# Mutations in a minibinder against a phage gp6-like head-tail connector protein

The binder covers a mostly helical surface of the phage gp6-like head-tail connector protein from Betaproteobacteria. Alanines and leucines make much of this surface nonpolar, and a loop bearing arginine and glutamate lies at one edge. Every structure here is predicted, and every binding outcome is computed from those structures rather than measured.

Target sequence: MPLISMDLALAHLRAESGDEDILIRLYADAAVQAVCDYTERQFYPDQAQLDAAMLAGTAGDAPKVATASVLAAALLMLGHLYANREDTVVGVSVAELPMGAKSLLSSYRVGMGA

Starting binder, 80 residues: SDEDKKNRKLIMILEVLRDTLEGAYESKEDKEKILKVISIIPKLVIEVVEEDGIKNEEVKELIKEVLEESFEIIVDLENN

In silico complex, binder last:
């Protein structure tokens, strides 16, 4: 179960389900990946999914259940990608987290005492 | 200061949650889909309160505003 559901993504973006669904799903997954890359952690939406991944040996690096701070950061990144979608392919690198999102994630970075 | 940084993080989290709450309500989607999204917001706000402890007045007001708006929207959707 993804950290950002389609319902949550559509709500955050004020978008309707329709022609953009595949793109929005792609941006939501990219936003979560950017958060994971920045923190060098894998985040899970709840303890049950984290436990299942641990048992399956697929939990990844420094796994943790996402908090409201982590979710807010991922949503900010999603909003950033969506806002820049028309400029994206060639002329815009949108992989870097916005400064607000980085601020929300500072305590979760590996080696920061988390 | 460290307290100021903490309070700014809390405000940012709460503003994202309020924006998402309002976005869900404005979406004109299925009432049941909107309720699924909106119903998680109070839980996340409670997580913020429990995790960080709250002394700042602006943060306290924003918590109150998000919770009140969440419940008002839920009641509106259930009655209409």
């Amino acid at each position: 179960m993804p950290l950002i559901s389609m319902d949550l993504a559509l709500a955050h973006l004020r978008a309707e389900s329709g022609d953009e669904d595949i793109l929005i799903r792609l941006y939501a997954d990219a936003a979560v990946q950017a958060v994971c890359d920045y923190t060098e952690r894998q985040f899970y939406p709840d303890q049950a999914q984290l436990d299942a991944a641990m048992l399956a040996g697929t939990a990844g690096d420094a796994p943790k259940v996402a908090t409201a701070s982590v979710l807010a950061a991922a949503l900010l990144m999603l909003g950033h990608l969506y806002a820049n979608r028309e400029d994206t392919v060639v002329g815009v690198s949108v992989a870097e987290l916005p400064m607000g999102a980085k601020s929300l994630l500072s305590s979760y970075r590996v080696g920061m005492g988390a | 200061s460290d307290e100021d940084k903490k309070n700014r993080k809390l405000i940012m989290i709460l503003e994202v949650l309020r924006d998402t709450l309002e976005g869900a309500y404005e979406s004109k989607e299925d009432k049941e889909k909107i309720l699924k999204v909106i119903s998680i917001i109070p839980k996340l706000v409670i997580e913020v309160v429990e995790e960080d402890g709250i002394k700042n007045e602006e943060v306290k007001e924003l918590i109150k505003e998000v919770l009140e708006e969440s419940f008002e929207i839920i009641v509106d959707l259930e009655n209409n």

In the binder's first helix, M12, I13 and V16 cover a patch that includes target A68, A72, L75, L76 and L104. Further along, binder T20 meets target A11 and H12, while binder D19, E22 and E26 form salt bridges with target R14. The binder's second helix contributes V37, L44 and E47. Mutations always refer to the binder, and each step is compared with the current lead, initially the starting design.

Step 1. The D19S/E26L variant is predicted to bind far less tightly than the current lead. Both original side chains pair with target R14, and neither serine nor leucine can balance its charge. The variant cannot be placed reliably on the target, plausibly because these salt bridges are gone.

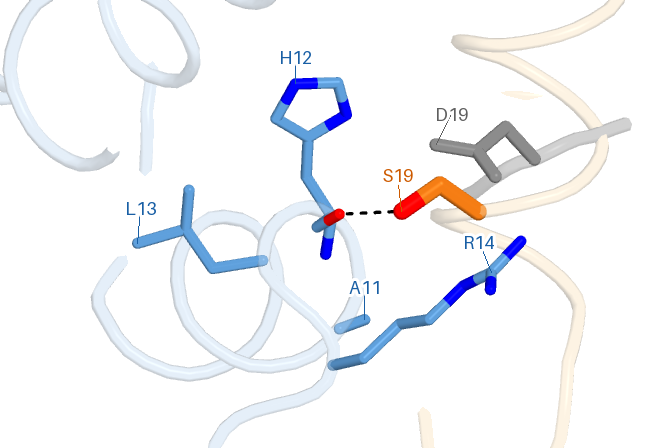
D19S near target H12 and R14, with the old side chain in gray, the new one in orange and target residues in blue. Only one of the repeated predictions is pictured each time, with dashes for its possible hydrogen bonds; the text counts only contacts that most of the models share.

Step 2. I13R/E26R, within the binding region, strongly disfavors predicted binding. Binder I13 rests against target A68, S69, A72 and L104, while binder E26 pairs with target R14. No dependable complex emerges. One arginine would bury a charge in a largely nonpolar patch and the other would face a like charge, so either could be responsible.

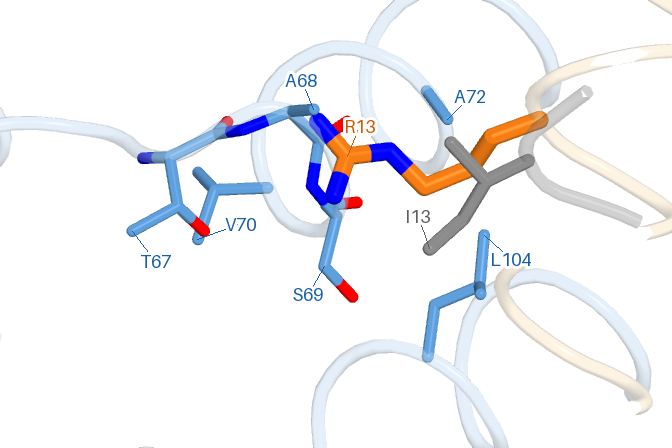
I13R overlaid on the earlier design's pose, near target A68, S69, A72 and L104.

Step 3. In predicted binding, the E22I/G23S variant is severely impaired. Binder E22 forms a salt bridge with target R14, and binder G23 grazes target A11 and R14. The variant's placement is uncertain. Lost charge pairing or crowding where glycine leaves room could explain this.

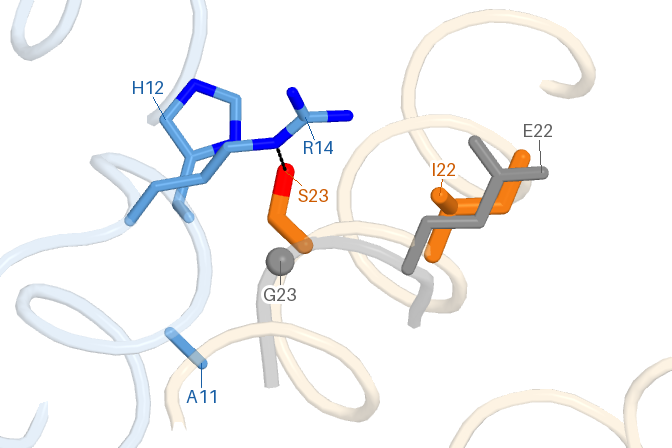
E22I/G23S beside target A11, H12 and R14.

Step 4. Swapping in E26L/V37L is expected to leave a much weaker binder. Leucine at 26 cannot keep the salt bridge to target R14, and leucine at 37 may be too long for the space valine fills against target D7, L8 and A11. No reliable arrangement is found, and the two effects cannot be separated.

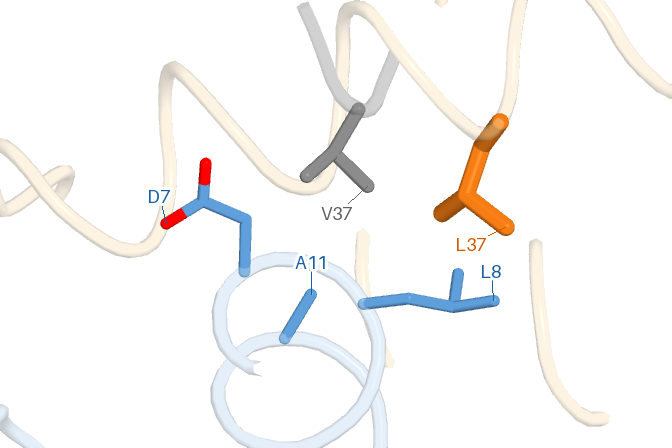
V37L overlaid on the earlier design's pose, near target D7, L8 and A11.

Step 5. With E29S, the modelled complex seems more tightly bound. Glutamate in this binder loop hydrogen-bonds to the backbone of target S17, whereas serine makes no lasting contact. Binder K33 now leans on target D7, although hydrogen bonds from binder K9 to target S106 and from the binder's D19 backbone to target R14 disappear. The contacts do not clearly explain the gain, but removing an acid near target E16 may ease repulsion. E29S is carried forward.

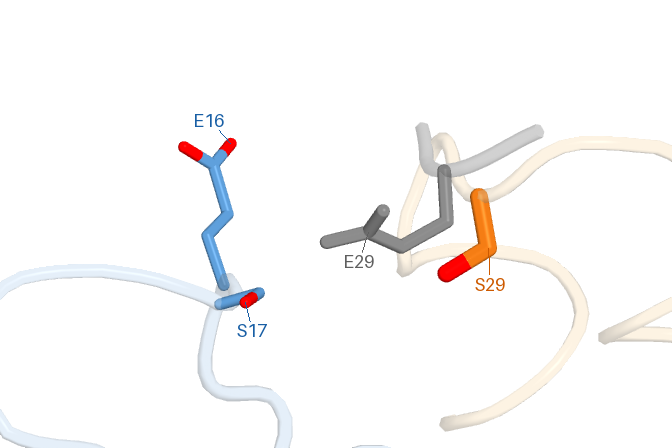
E29S beside target E16 and S17.

Step 6. The I40T/P42V variant is predicted to bind far more tightly than the current lead. In the second helix, threonine gives up the contact of I40 with target L8, and position 42 has no stable contact before or after. Elsewhere, binder L44 gains target L71, binder T20 settles against target A11, and the binder's D19 backbone regains its bond to target R14, while binder M12 loses target L76. Replacing a proline may let the helix sit better, though neither mutation is tested alone. Both are kept.

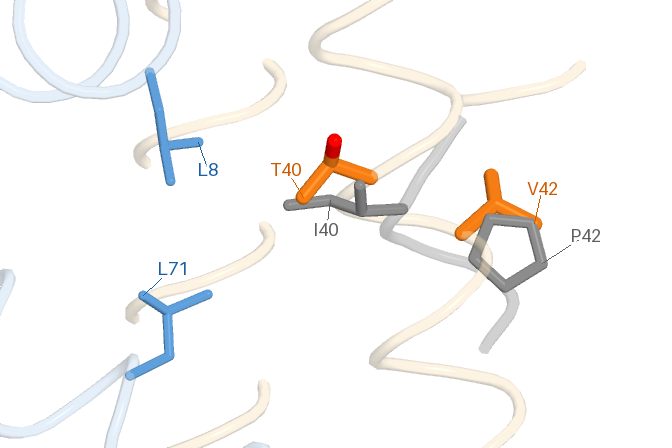
I40T/P42V with target L8 and L71.

Step 7. E47F, in the second helix, strongly disfavors predicted binding. Glutamate lies against target T67 and A68 and hydrogen-bonds to the A68 backbone, whereas phenylalanine holds no lasting contact. The site appears to need a polar group that can accept this bond.

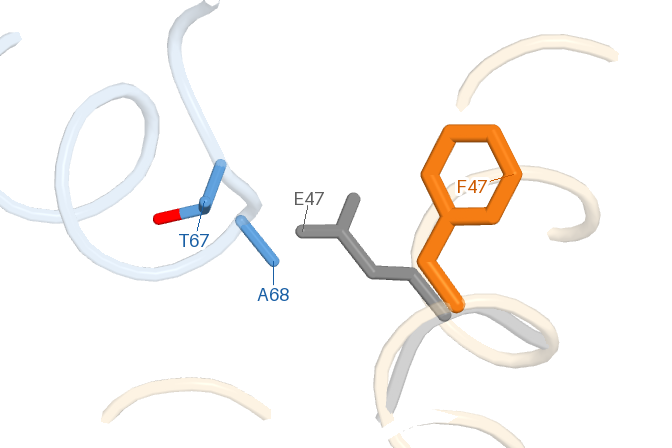
E47F beside target T67 and A68.

Step 8. In computed binding, the E22H/G23A variant is greatly impaired. Histidine only brushes target R14, where glutamate forms a salt bridge. Alanine presses on that same arginine, which loses its hydrogen bond to the binder's D19 backbone. The added methyl may displace R14, but the lost charge is also a plausible cause.

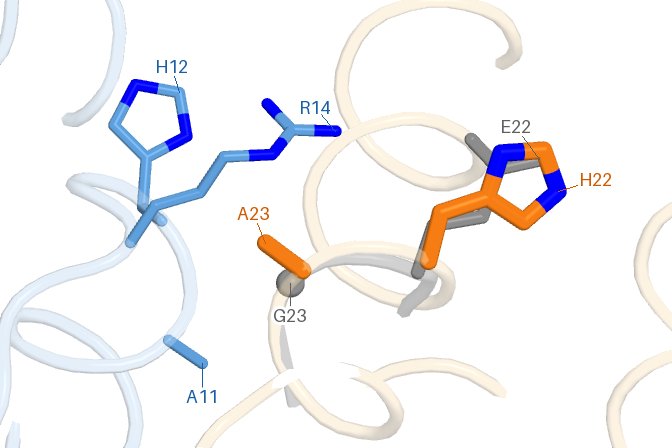
E22H/G23A beside target A11, H12 and R14.

Step 9. Swapping in K33M/E47R is expected to weaken binding greatly. Binder K33 lies against target D7, and methionine removes a positive charge beside that acid. Arginine at 47 cannot accept a hydrogen bond from the backbone of target A68 as glutamate can. Either loss may explain why no convincing complex is obtained.

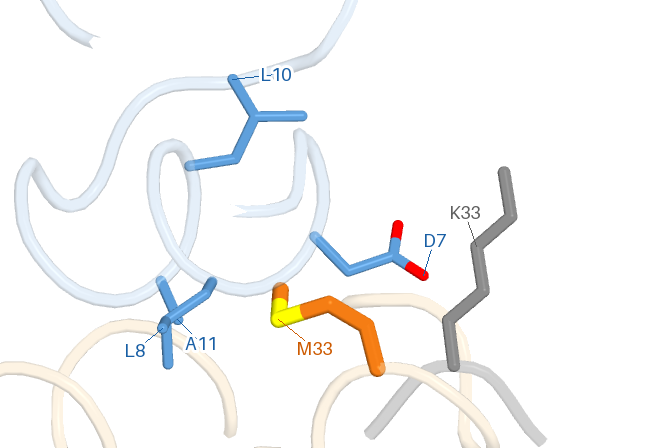
K33M overlaid on the earlier design's pose, near target D7, L8, L10 and A11.

Step 10. With V16T/D19S, the complex is predicted to be far more loosely bound, and its geometry is uncertain. Binder V16 nestles against target A72, L75 and L76, where threonine would bring a hydroxyl among nonpolar groups. Serine at 19 also forfeits a salt bridge with target R14. Both may contribute.

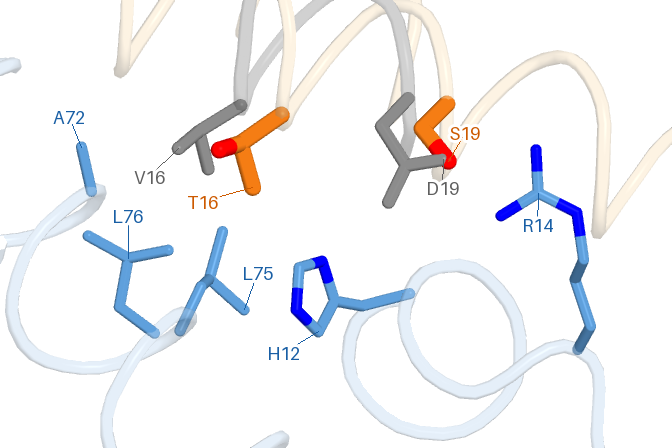
V16T/D19S overlaid on the earlier design's pose, near target R14, A72, L75 and L76.

Step 11. The A24L/E26Q variant is predicted to bind much less tightly than the current lead. Binder A24 just reaches target A11, and leucine may not fit there. Glutamine keeps the shape of binder E26 but lacks the charge that pairs with target R14. The variant has no well-defined placement to distinguish these explanations.

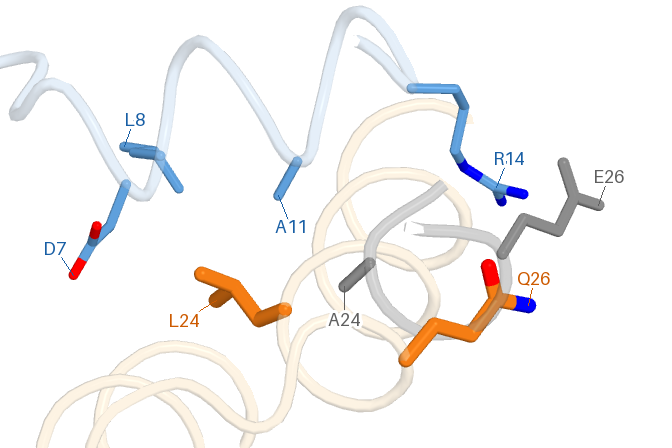
A24L/E26Q with target D7, L8, A11 and R14.

Step 12. K9Q/I13T, in the first helix, strongly disfavors predicted binding. Binder K9 only skims target S103, L104, S106 and S107, whereas binder I13 is firmly seated in the nonpolar patch. No trustworthy complex results, and the smaller, more polar residue at 13 is the likelier cause.

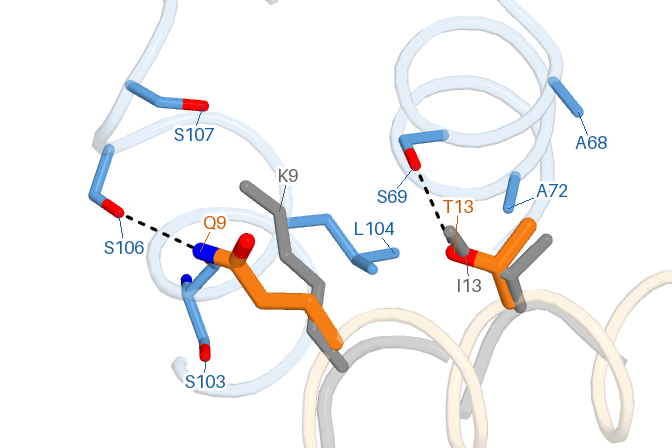
K9Q/I13T near target A68, A72, S103 and L104.

Step 13. In predicted binding, the S27G/S29L variant is improved. Neither loop serine holds a stable contact, but the new leucine lies against target L10 and A11, extending the nonpolar interface. Glycine makes no lasting contact, though it may help the loop turn. Their shares of the gain are unknown, and both enter the current lead.

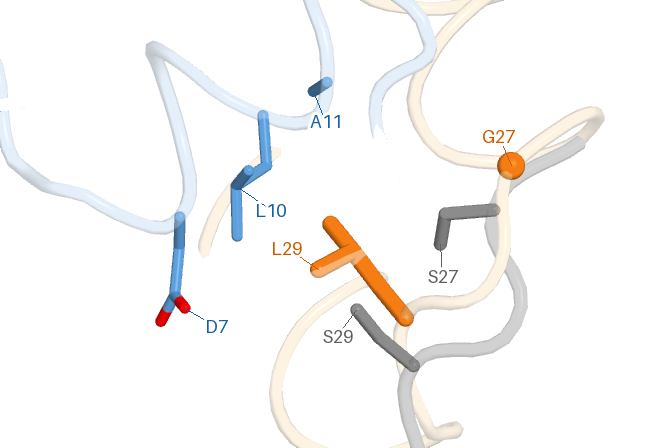
S27G/S29L with target D7, L10 and A11.

Step 14. Swapping in I13T alone is expected to leave a far weaker binder. Isoleucine spans target A68, S69, A72 and L104, and with threonine the binder finds no reliable seat. Threonine keeps the branched shape, so the loss suggests that nonpolar bulk matters here. This mutation could by itself account for step 12.

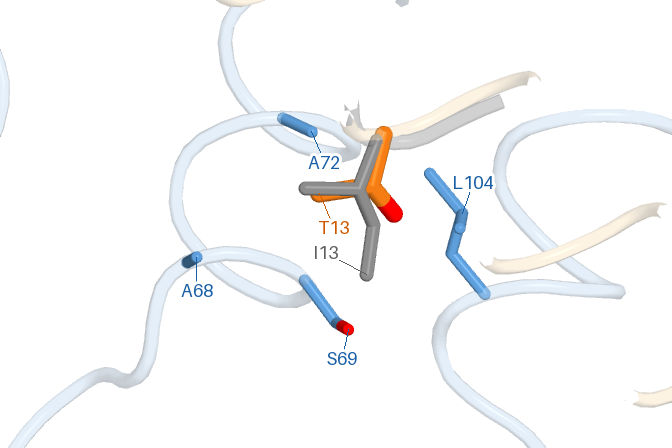
I13T beside target A68, S69, A72 and L104.

Step 15. With M12V/A24K, the complex is predicted to be much more loosely bound. The shorter valine may fail to reach target G100 and L104, which methionine covers, while lysine puts a long, charged side chain near target A11. Without a dependable structure, neither can be singled out.

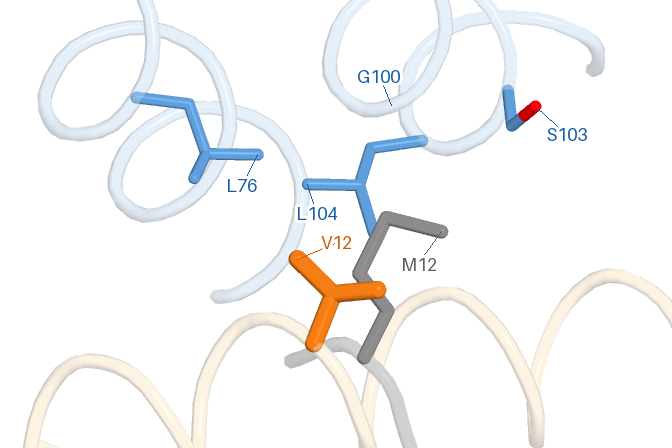
M12V overlaid on the earlier design's pose, near target L76, G100 and L104.

Step 16. K9Q/I13T, now made on the newer lead, is again predicted to bind far less tightly. Glutamine contacts target S103 and L104 more closely than lysine and hydrogen-bonds to the S103 backbone. Threonine keeps target A68 and A72 but loses S69 and L104. Binder K28, L29 and V37 also lose target E16, L10 and D7, respectively. The new bond apparently cannot offset the poorer packing.

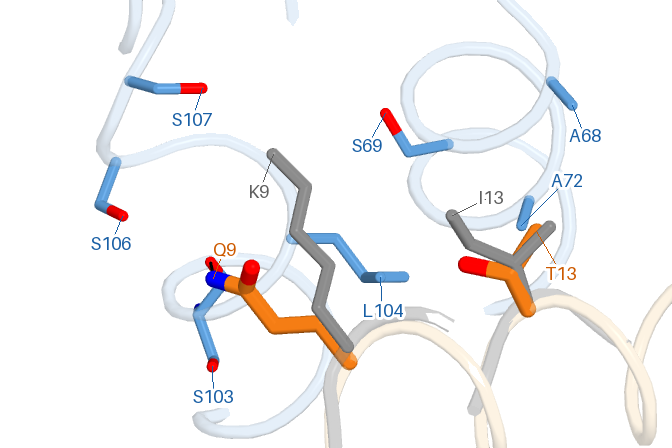
K9Q/I13T with target A68, S69, A72, S103 and L104.

Step 17. K9Q/K64E has a roughly neutral influence on predicted binding. Glutamine replaces lysine's glancing contacts with hydrogen bonds to target S106 and the S103 backbone, which may merely substitute for bonds to water. Position 64, in the binder's third helix, has no stable contact in either form. The current lead is retained.

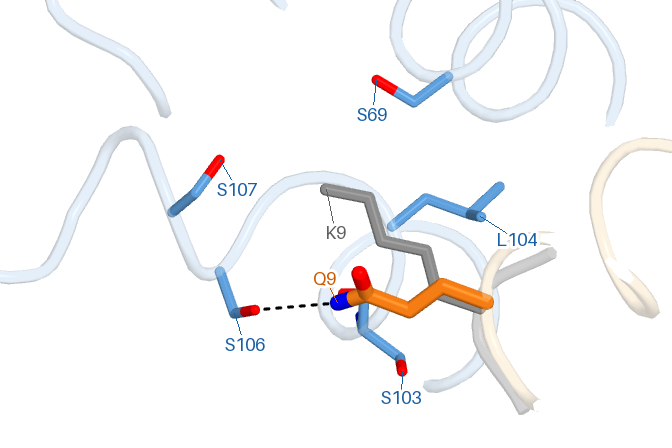
K9Q beside target S103, L104, S106 and S107.

Step 18. In computed binding, the I13T/K36E variant is severely impaired, with no settled position on the target. Binder K36 lightly touches target D7, so glutamate could add repulsion. However, I13T, which weakens coverage of the patch around target A72 and L104, already produces a large loss alone.

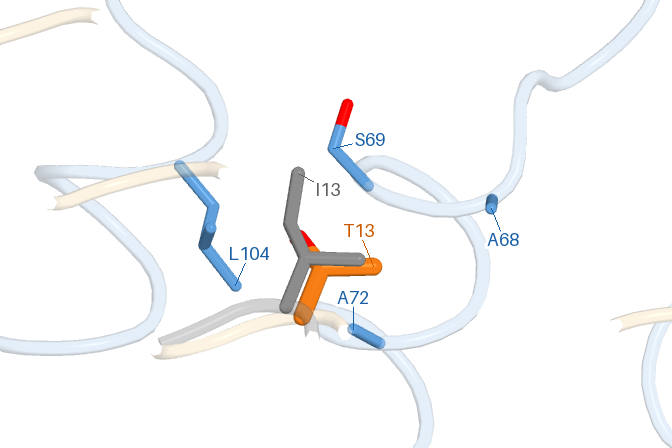
I13T near target A68, S69, A72 and L104.

Step 19. Swapping in K9R/E47Q is expected to leave an about equally good binder. Arginine rests on target L104, which lysine only skims, and binder T40 gains target L8. Glutamine loses packing against target A68 but keeps both the T67 contact and the bond to the A68 backbone, suggesting that this bond matters more than charge. Neither mutation is carried forward.

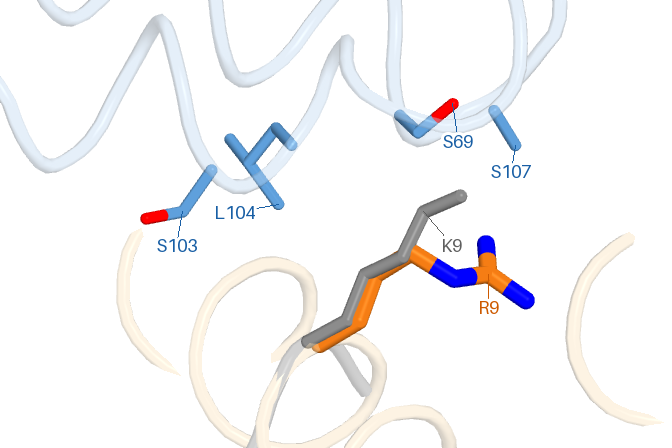
K9R beside target S69, S103, L104 and S107.

The best design overall comes from step 13 and carries S27G/E29L/I40T/P42V relative to the start. Its interface is modelled with confidence, and its predicted binding is far better than that of the starting design.

Final binder: SDEDKKNRKLIMILEVLRDTLEGAYEGKLDKEKILKVISTIVKLVIEVVEEDGIKNEEVKELIKEVLEESFEIIVDLENN

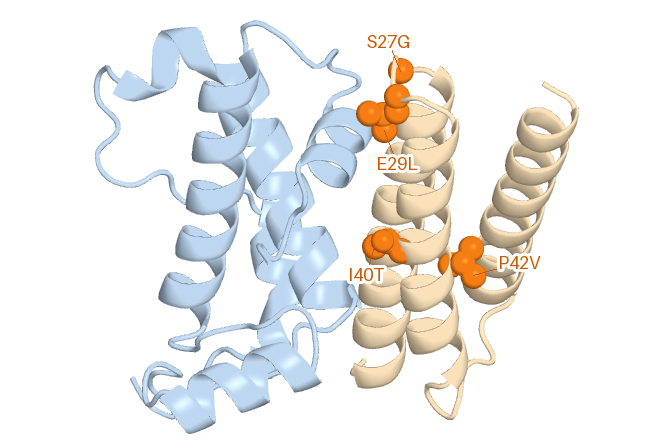
The whole final complex, with the target in pale blue, the binder in pale orange and side chains that differ from the start as orange spheres.

The predictions favor a binder with nonpolar side chains at 12, 13 and 16 over the target's alanine- and leucine-rich patch, supported by V37 and L44 from the second helix. The evidence is clearest for I13, since the other positions are changed only in pairs or not at all. Around target R14, they favor retaining acids at binder 19, 22 and 26 and small residues at 23 and 24, although this also rests on paired mutations, and the E22 salt bridge is absent from the final model. Binder T20 supplies a hydrogen bond to target H12, and binder K33 sits against target D7.

Binder position 47 appears to need a hydrogen-bond acceptor, glutamate or glutamine, for the backbone of target A68. Leucine at 29 with glycine at 27 is favored, as is threonine at 40 with valine at 42, while position 9 tolerates several long polar residues. The changes to avoid, according to these predictions, are polar or charged groups in the nonpolar patch, lost acids or added bulk beside target R14, and an aromatic or, probably, a basic residue at binder position 47.